# Side-chain preferences of a nanobody against a CHCH domain

The surface covered by the nanobody is mostly helical and largely hydrophobic, with aliphatic and aromatic side chains bordered by charged ones. It belongs to a CHCH domain-containing protein from Protostomia. All structures and binding outcomes described here come from computation, and none has been measured.

Target sequence: MSGSRGHDRTVKPSNDDDEEDPVDAMINKTGCLQLHIAVQECIGEKKDWRECQKEVAEFRKCIEAGMKKK

Starting nanobody sequence: QVQLVESGGGPVEAGGSLRLSCAASGRTGFPASMAWFRQAPGKEREFLSVLNLFLGVTSIADSVKGRFTMSRDPAKITVYLQMNGLKPEDTAVYYCAATTTFLPVLPRREDEYDDWGQGTQVTVSS

Predicted complex (target, then binder):
């Protein structure tokens, strides 16, 4: 996540509950957030990731591509 | 390479509970899946549970289903194994394992894991 409009480099919130999930941070860094959302919505609807294989496959390709760019 | 540190083992009476933790760290890889295995004296290493960190899905071995559950800490790369209703047969060294490979989504075989902790002893007395 970039701080785009504005503002916030000069004021830092203190600690407590601002910890970002490191998995979400990695997904954001790879640029695969929309595909992750699609997978999670499918899993939430179907209750079984195996019924979401198309969404899983697209997300996997994105993640693997994003992680290899490093 | 993912460095793994297990904790939470120790002696416990039959019927008791323990919660194992495995913290992942390392500069060279981000784990896609993390798993728990155990090895009792004189036996081969046995798969117990796996969690895919990206999908948030888990699988647990039938032999411990209903007694063991796996979860993760949403604030850090740490997974837990909650063990309830412990029996003397659960006495073993418990290992945390990790792979950076996304497929299989829920790897169950020992040879699918590249990084291993040193293990933590669980001893269940009757």
């Amino acid at each position: 996540m970039s701080g785009s409009r504005g503002h916030d480099r000069t004021v830092k919130p203190s600690n407590d509950d601002d910890e970002e999930d490191p998995v979400d941070a990695m997904i954001n860094k790879t640029g695969c957030l929309q595909l992750h959302i699609a997978v999670q919505e499918c899993i939430g609807e179907k209750k079984d990731w195996r019924e979401c294989q198309k969404e899983v496959a697209e997300f996997r390709k994105c993640i693997e591509a994003g992680m290899k760019k490093k | 390479q993912v460095q793994l540190v297990e904790s939470g083992g120790g002696p416990v009476e039959a019927g008791g509970s323990l919660r194992l933790s495995c913290a992942a760290s390392g500069r060279t890889g981000f784990p896609a899946s993390m798993a728990w295995f155990r090895q009792a004296p004189g036996k081969e290493r046995e798969f117990l549970s796996v969690l895919n960190l990206f999908l948030g899905v888990t699988s647990i071995a039938d032999s411990v289903k209903g007694r063991f559950t796996m979860s993760r800490d949403p604030a850090k790369i740490t997974v837990y194994l909650q063990m309830n209703g412990l029996k003397p047969e659960d006495t073993a060294v418990y290992y945390c394992a990790a792979t950076t490979t996304f497929l299989p989504v829920l790897p169950r075989r020992e040879d699918e894991y590249d990084d291993w902790g040193q293990g933590t002893q669980v001893t269940v007395s009757s």

Residues are numbered sequentially along each chain, without an antibody numbering scheme. At the outset, binder Phe30 in CDR1 covers target Pro22, Val23 and Met26, beside a salt bridge from framework Arg72 to target Asp21. In CDR2, Phe54 and Leu55 meet the hydrophobic surface around target Phe59. CDR3 brings Phe102 against target Phe59, Arg60 and Glu64, while binder Val57, Val105 and Leu106 gather around target Trp49. Each mutant is built from and compared with the parent, meaning the best design up to that point.

## The CDR3 edge and the CDR2 loop

P104E, in CDR3, is predicted to be beneficial. Neither the proline nor the glutamate holds a steady contact with the target, so any explanation is indirect. Binder Phe102 gains target Ile63 and Arg72 gains target Val23, while Leu103 loses its firm contact with target Arg60. Releasing the proline's backbone constraint may let the loop settle differently. This mutant becomes the parent.

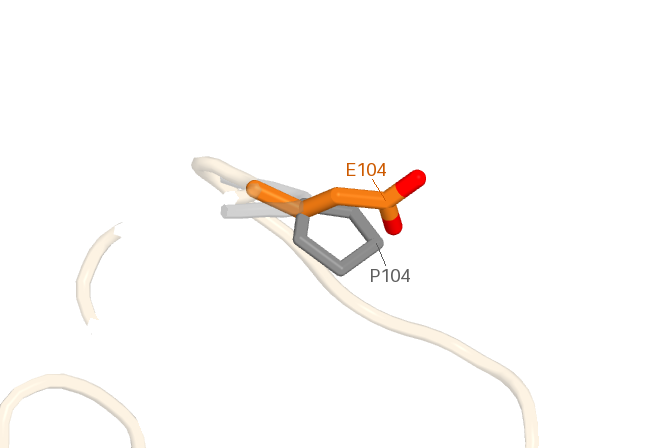
P104E, with no target residue close enough to draw; close-ups show the old side chain in gray, the new in orange and target residues in blue. Throughout, dashed lines are the polar contacts of just the one model drawn; the description keeps to bonds found in a majority of the models.

The CDR2 substitution L53W is predicted to be harmful. Tryptophan touches target Val23 just as leucine does, but binder Leu55 loses target Val39 and its backbone hydrogen bond to Gln40, and the Arg72 salt bridge to target Asp21 breaks. The bulky indole appears to disturb its neighbours without reaching any new surface.

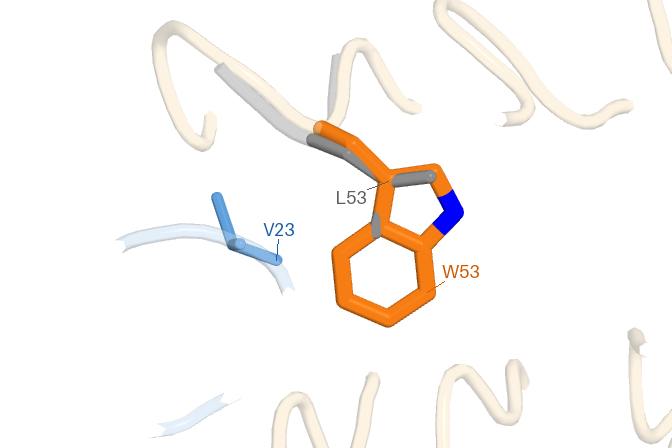
L53W beside target Val23.

Further along CDR2, V57F is predicted to be strongly deleterious. The phenyl ring keeps valine's contact with target Trp49 and extends to Ile43, yet binder Leu55 again loses target Val39 and the Gln40 hydrogen bond. The added hydrophobic contact plausibly comes at the cost of displacing the loop.

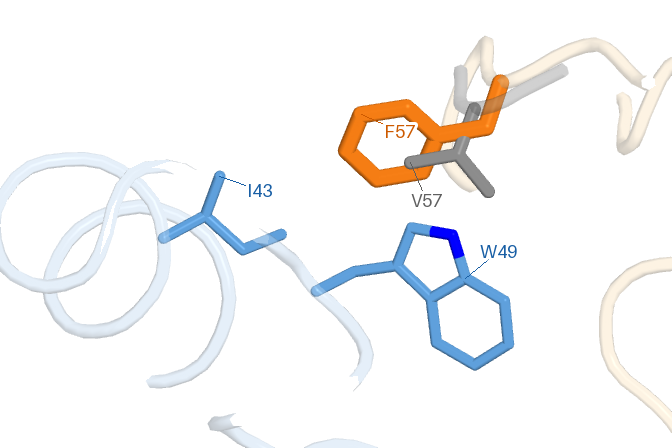
V57F with target Ile43 and Trp49.

V57M, at the same position, is also predicted to be very harmful. Methionine retains target Trp49, but Leu55 suffers the same losses and binder Arg72 leaves target Val23. Since a flexible chain fares as poorly as a rigid ring, the site may simply favor a compact residue.

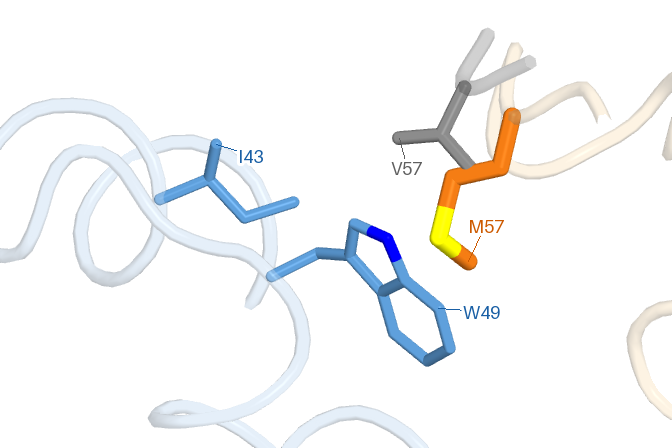
V57M with target Ile43 and Trp49.

For L55H, also in CDR2, the predicted effect is severely deleterious. The parent's leucine lies against target Val39, Val56 and Phe59 and hydrogen-bonds through its backbone to Gln40. The mutant cannot be placed reliably on the target, which leaves its contacts unknown, but a polar imidazole is probably a poor match for this nonpolar hollow.

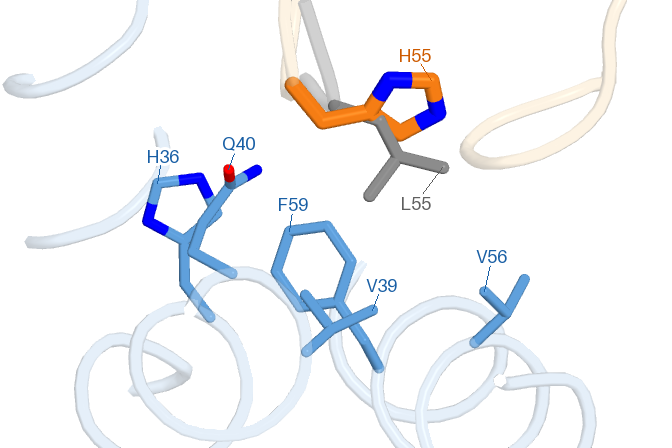
L55H, overlaid on the parent's pose, with target His36, Val39, Gln40, Val56 and Phe59.

## The Met26 patch and the Glu64 rim

F30I+F54H, spanning CDR1 and CDR2, is predicted to be highly deleterious. Ile30 keeps target Val23 and Met26 but no longer reaches Pro22. His54 preserves the backbone hydrogen bond to target His36 and the contacts with Met26 and Phe59, while giving up Val23, Ile27, Ile63 and Met67. Both substitutions reduce hydrophobic coverage, and their separate contributions cannot be read from this mutant.

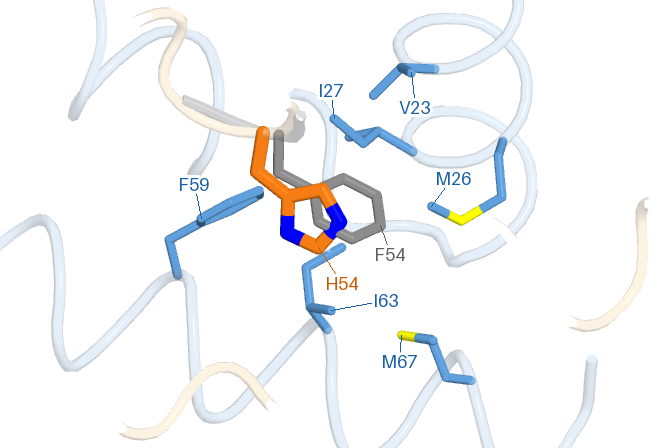
F54H with target Val23, Met26, Ile27, Phe59, Ile63 and Met67.

On its own, F54L is predicted to be harmful. Leucine holds target Ile27, Phe59 and the His36 hydrogen bond, but lacks phenylalanine's contacts with Val23, Met26, Ile63 and Met67. Hydrophobicity alone therefore seems insufficient: the broad phenyl ring spans a patch that leucine only partly covers.

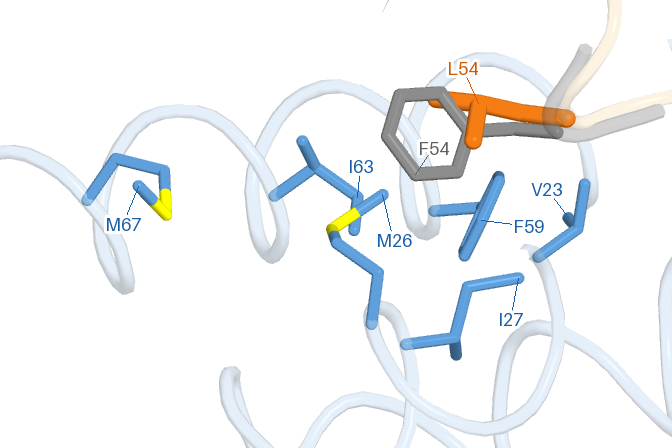
F54L with target Val23, Met26, Ile27, Phe59, Ile63 and Met67.

In CDR3, L103Y is predicted to be neutral, and the parent is retained. Tyrosine, like leucine, only grazes target Arg60 and Glu64, so this rim position probably has room for a larger residue. Neighbouring Phe102 loses its side-chain contact with target Glu64 at no evident cost.

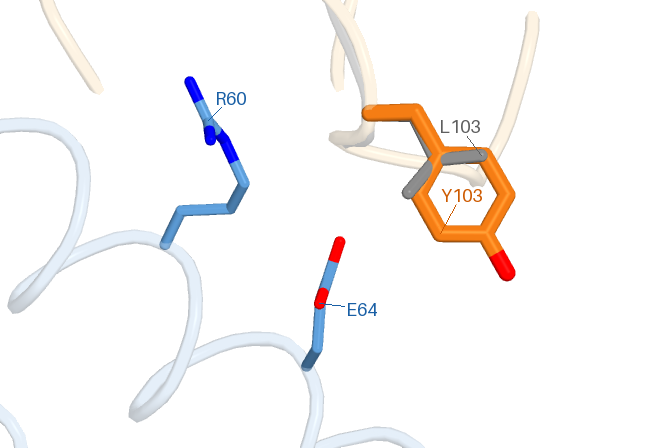
L103Y near target Arg60 and Glu64.

The CDR1 substitution F30V is predicted to be very harmful. Valine stays on target Val23 and Met26 but, like isoleucine, falls short of Pro22. Elsewhere, binder Phe54 loses target Met67, Leu55 loses Val56 and Phe102 loses Glu64. The ring at position 30 may anchor one end of the interface and thereby steady the rest.

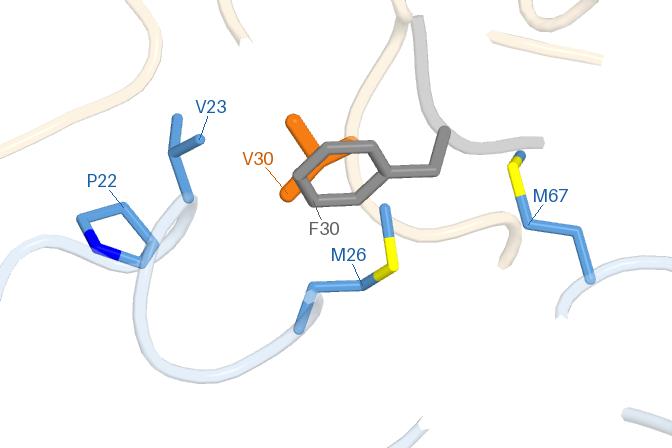
F30V with target Pro22, Val23, Met26 and Met67.

## Around target Trp49 and Arg60

V57L+V105H, in CDR2 and CDR3, is predicted to be deleterious. Leu57 adds target Ile43 to its Trp49 contact, whereas His105 only brushes the Trp49 that valine rests against. Binder Glu104 gains target Val56, Ala57 and Arg60, but Leu55 loses Val39 and Phe102 loses Glu64. The result agrees with a size limit at position 57, although the histidine could equally be responsible.

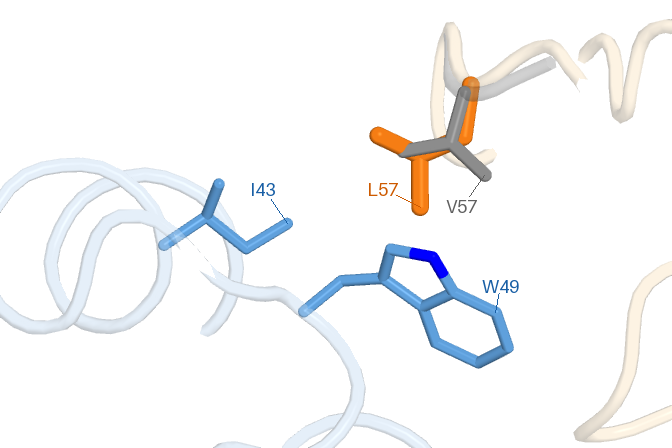
V57L with target Ile43 and Trp49.

A large harmful effect is predicted for L106R in CDR3. Leucine lies against target Trp49, and with arginine no dependable arrangement of the complex emerges. The substitution presumably spoils a nonpolar contact and may also bring positive charge too close to target Arg50.

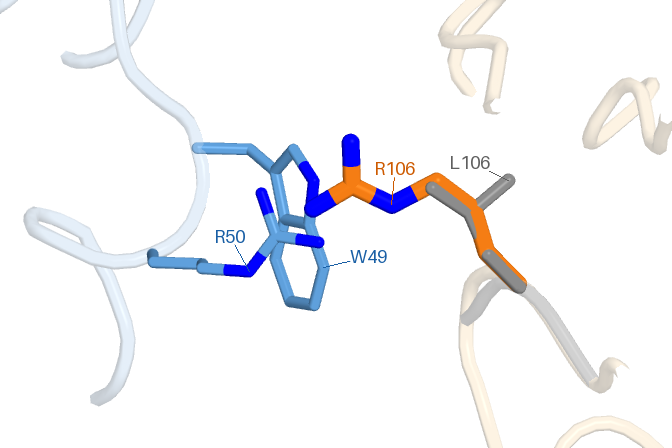
L106R, overlaid on the parent's pose, with target Trp49 and Arg50.

V57S+L106V, which shrinks a residue in both CDR2 and CDR3, is predicted to be strongly deleterious. Both original side chains touch target Trp49, and the mutant has no well-defined position on the target. Too little hydrophobic surface may remain around the indole, though neither substitution can be singled out.

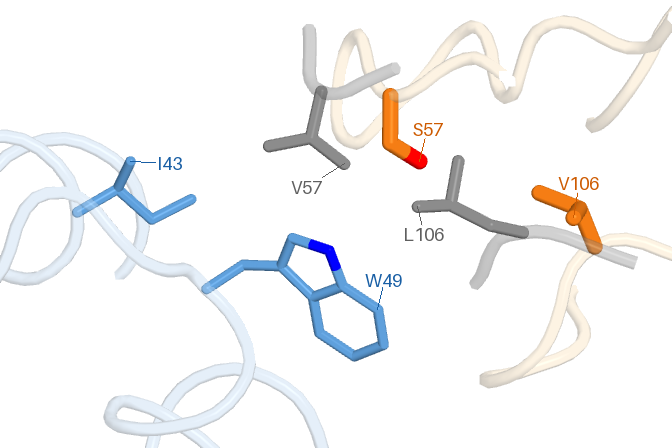
V57S+L106V with target Ile43 and Trp49.

Back in CDR2, L55G is predicted to be severely harmful. Glycine removes the side chain that meets target Val39, Val56 and Phe59, and the binder's placement becomes uncertain. Glycine could in principle still make the backbone hydrogen bond to Gln40, so this result, together with L55H, suggests a need for nonpolar bulk.

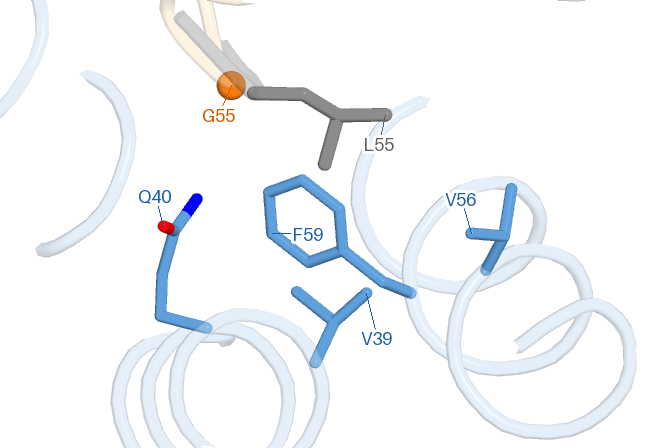
L55G, overlaid on the parent's pose, with target Val39, Gln40, Val56 and Phe59.

The CDR3 substitution L103P is predicted to be harmless, though it offers no advantage and is not kept. Leucine's glancing contacts with target Arg60 and Glu64 give way to a backbone hydrogen bond to Arg60, while binder Leu53 loses target Val23. Tolerance of both proline and tyrosine implies that this side chain contributes little.

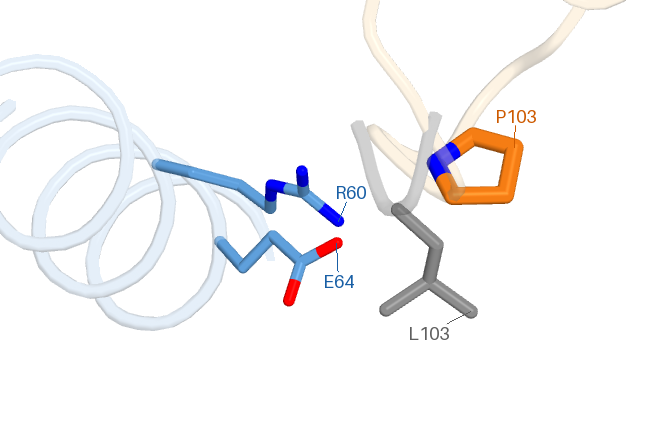
L103P with target Arg60 and Glu64, the parent overlaid on the mutant's pose.

With L106Q, the predicted outcome is strongly deleterious. Glutamine loses leucine's hold on target Trp49, forms no stable contact in its place, and the binder shifts on the target. Because glutamine is uncharged, the loss of hydrophobic character is the simplest explanation shared with L106R.

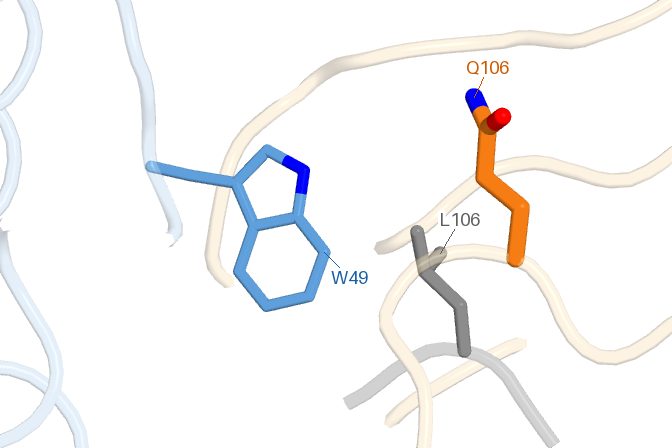
L106Q with target Trp49.

## Phe102 and the helix facing it

L53A+F102N, in CDR2 and CDR3, is predicted to be very harmful. In the parent, Leu53 touches target Val23, and Phe102 lies across target Phe59, Arg60, Ile63 and Glu64, with a backbone hydrogen bond to Glu64. The mutant yields no trustworthy complex. A small amide is unlikely to replace that ring, but the shortening of Leu53 may also contribute.

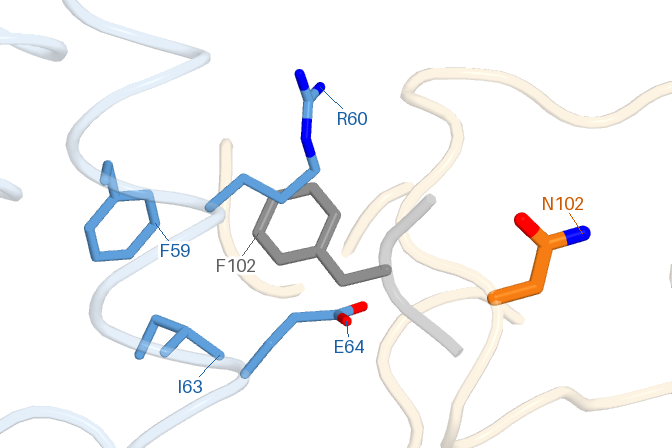
F102N, overlaid on the parent's pose, with target Phe59, Arg60, Ile63 and Glu64.

At the same positions, L53K+F102A is likewise predicted to be highly deleterious. Lysine introduces charge where leucine meets target Val23, and alanine removes the ring that covers the target's Phe59 helix. Either could explain why the binder again cannot be located with any certainty.

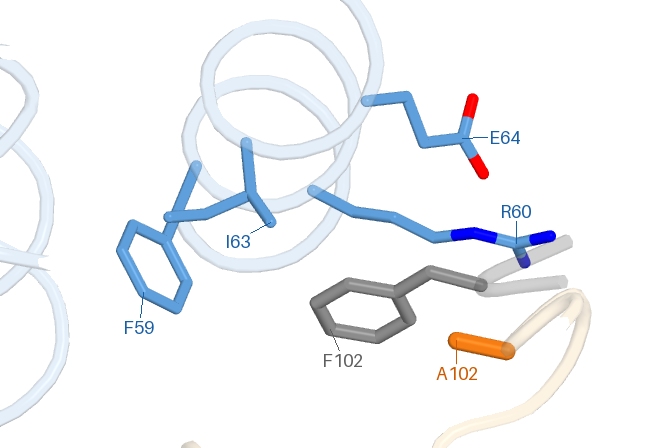
F102A with target Phe59, Arg60, Ile63 and Glu64.

Within CDR3, F102I+V105D is predicted to be harmful. Ile102 keeps target Arg60 and Ile63 but loses Phe59 and Glu64, including the hydrogen bond, while Asp105 still touches target Trp49. Binder Glu104 gains target Val56 and a salt bridge to Arg60, whereas Phe54 loses Met67 and Leu55 loses Val39. The new ion pair apparently cannot offset the reduced hydrophobic coverage, the charge beside Trp49, or both.

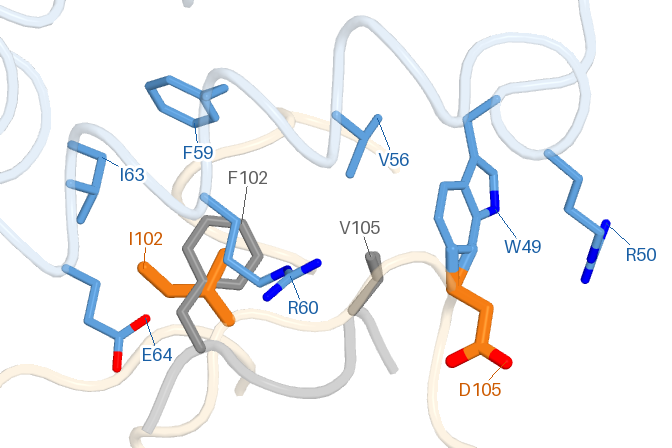
F102I+V105D with target Trp49, Arg50, Val56, Phe59, Arg60, Ile63 and Glu64.

## The periphery of CDR1 and CDR3

S33D+R108E, in CDR1 and CDR3 respectively, is predicted to be helpful. Neither position has a steady contact with the target before or after, and binder Leu55 even loses target Val39, so the contacts do not explain the gain. Altered charge or loop conformation might, but the roles of the individual substitutions are unresolved. Both are carried forward.

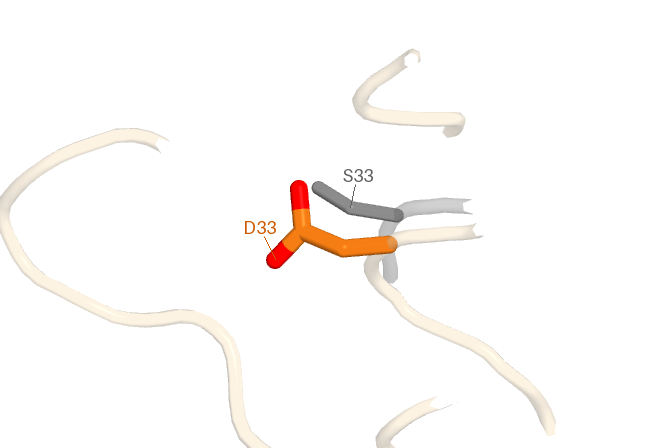
S33D, with no target residue close enough to draw.

## The interface as a whole

The best design overall is S33D+P104E+R108E. It is predicted to bind far better than the starting nanobody, with moderate confidence in the modelled interface, where binder Glu104 now forms a salt bridge to target Arg60.

Final nanobody sequence: QVQLVESGGGPVEAGGSLRLSCAASGRTGFPADMAWFRQAPGKEREFLSVLNLFLGVTSIADSVKGRFTMSRDPAKITVYLQMNGLKPEDTAVYYCAATTTFLEVLPEREDEYDDWGQGTQVTVSS

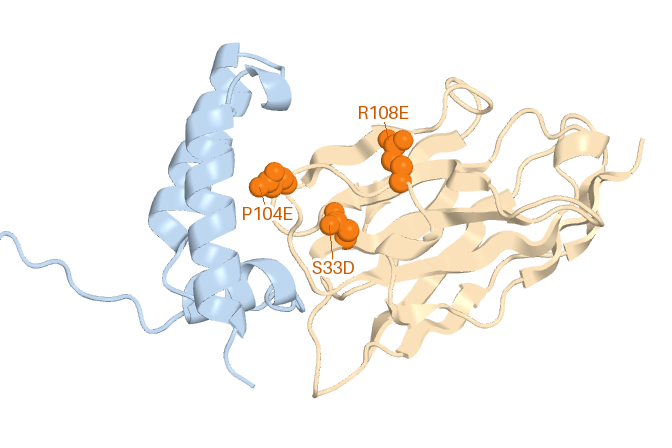
The final complex, with the target in pale blue, the binder in pale orange and side chains that differ from the start as orange spheres.

The predictions favor a binder that preserves a closely fitted hydrophobic core. Phenylalanine is preferred at binder position 30, over target Pro22, Val23 and Met26, and at 54, between target Met26, Ile27, Phe59 and Ile63. It also appears preferable at 102, against the Phe59 helix, although that position is only varied in combination. Leucine suits position 55, beside target Val56 and Phe59, and position 106, against target Trp49. A compact valine is favored at 57 and a moderately sized leucine at 53. Position 103 is permissive, and the predicted gains come from acidic residues outside the core, at 104 and jointly at 33 and 108.

The changes to avoid, on these predictions, are shrinking the aromatic anchors, placing polar or charged side chains at 55 or 106, and adding bulk at 53 or 57, where it tends to cost the backbone hydrogen bond from Leu55 to target Gln40.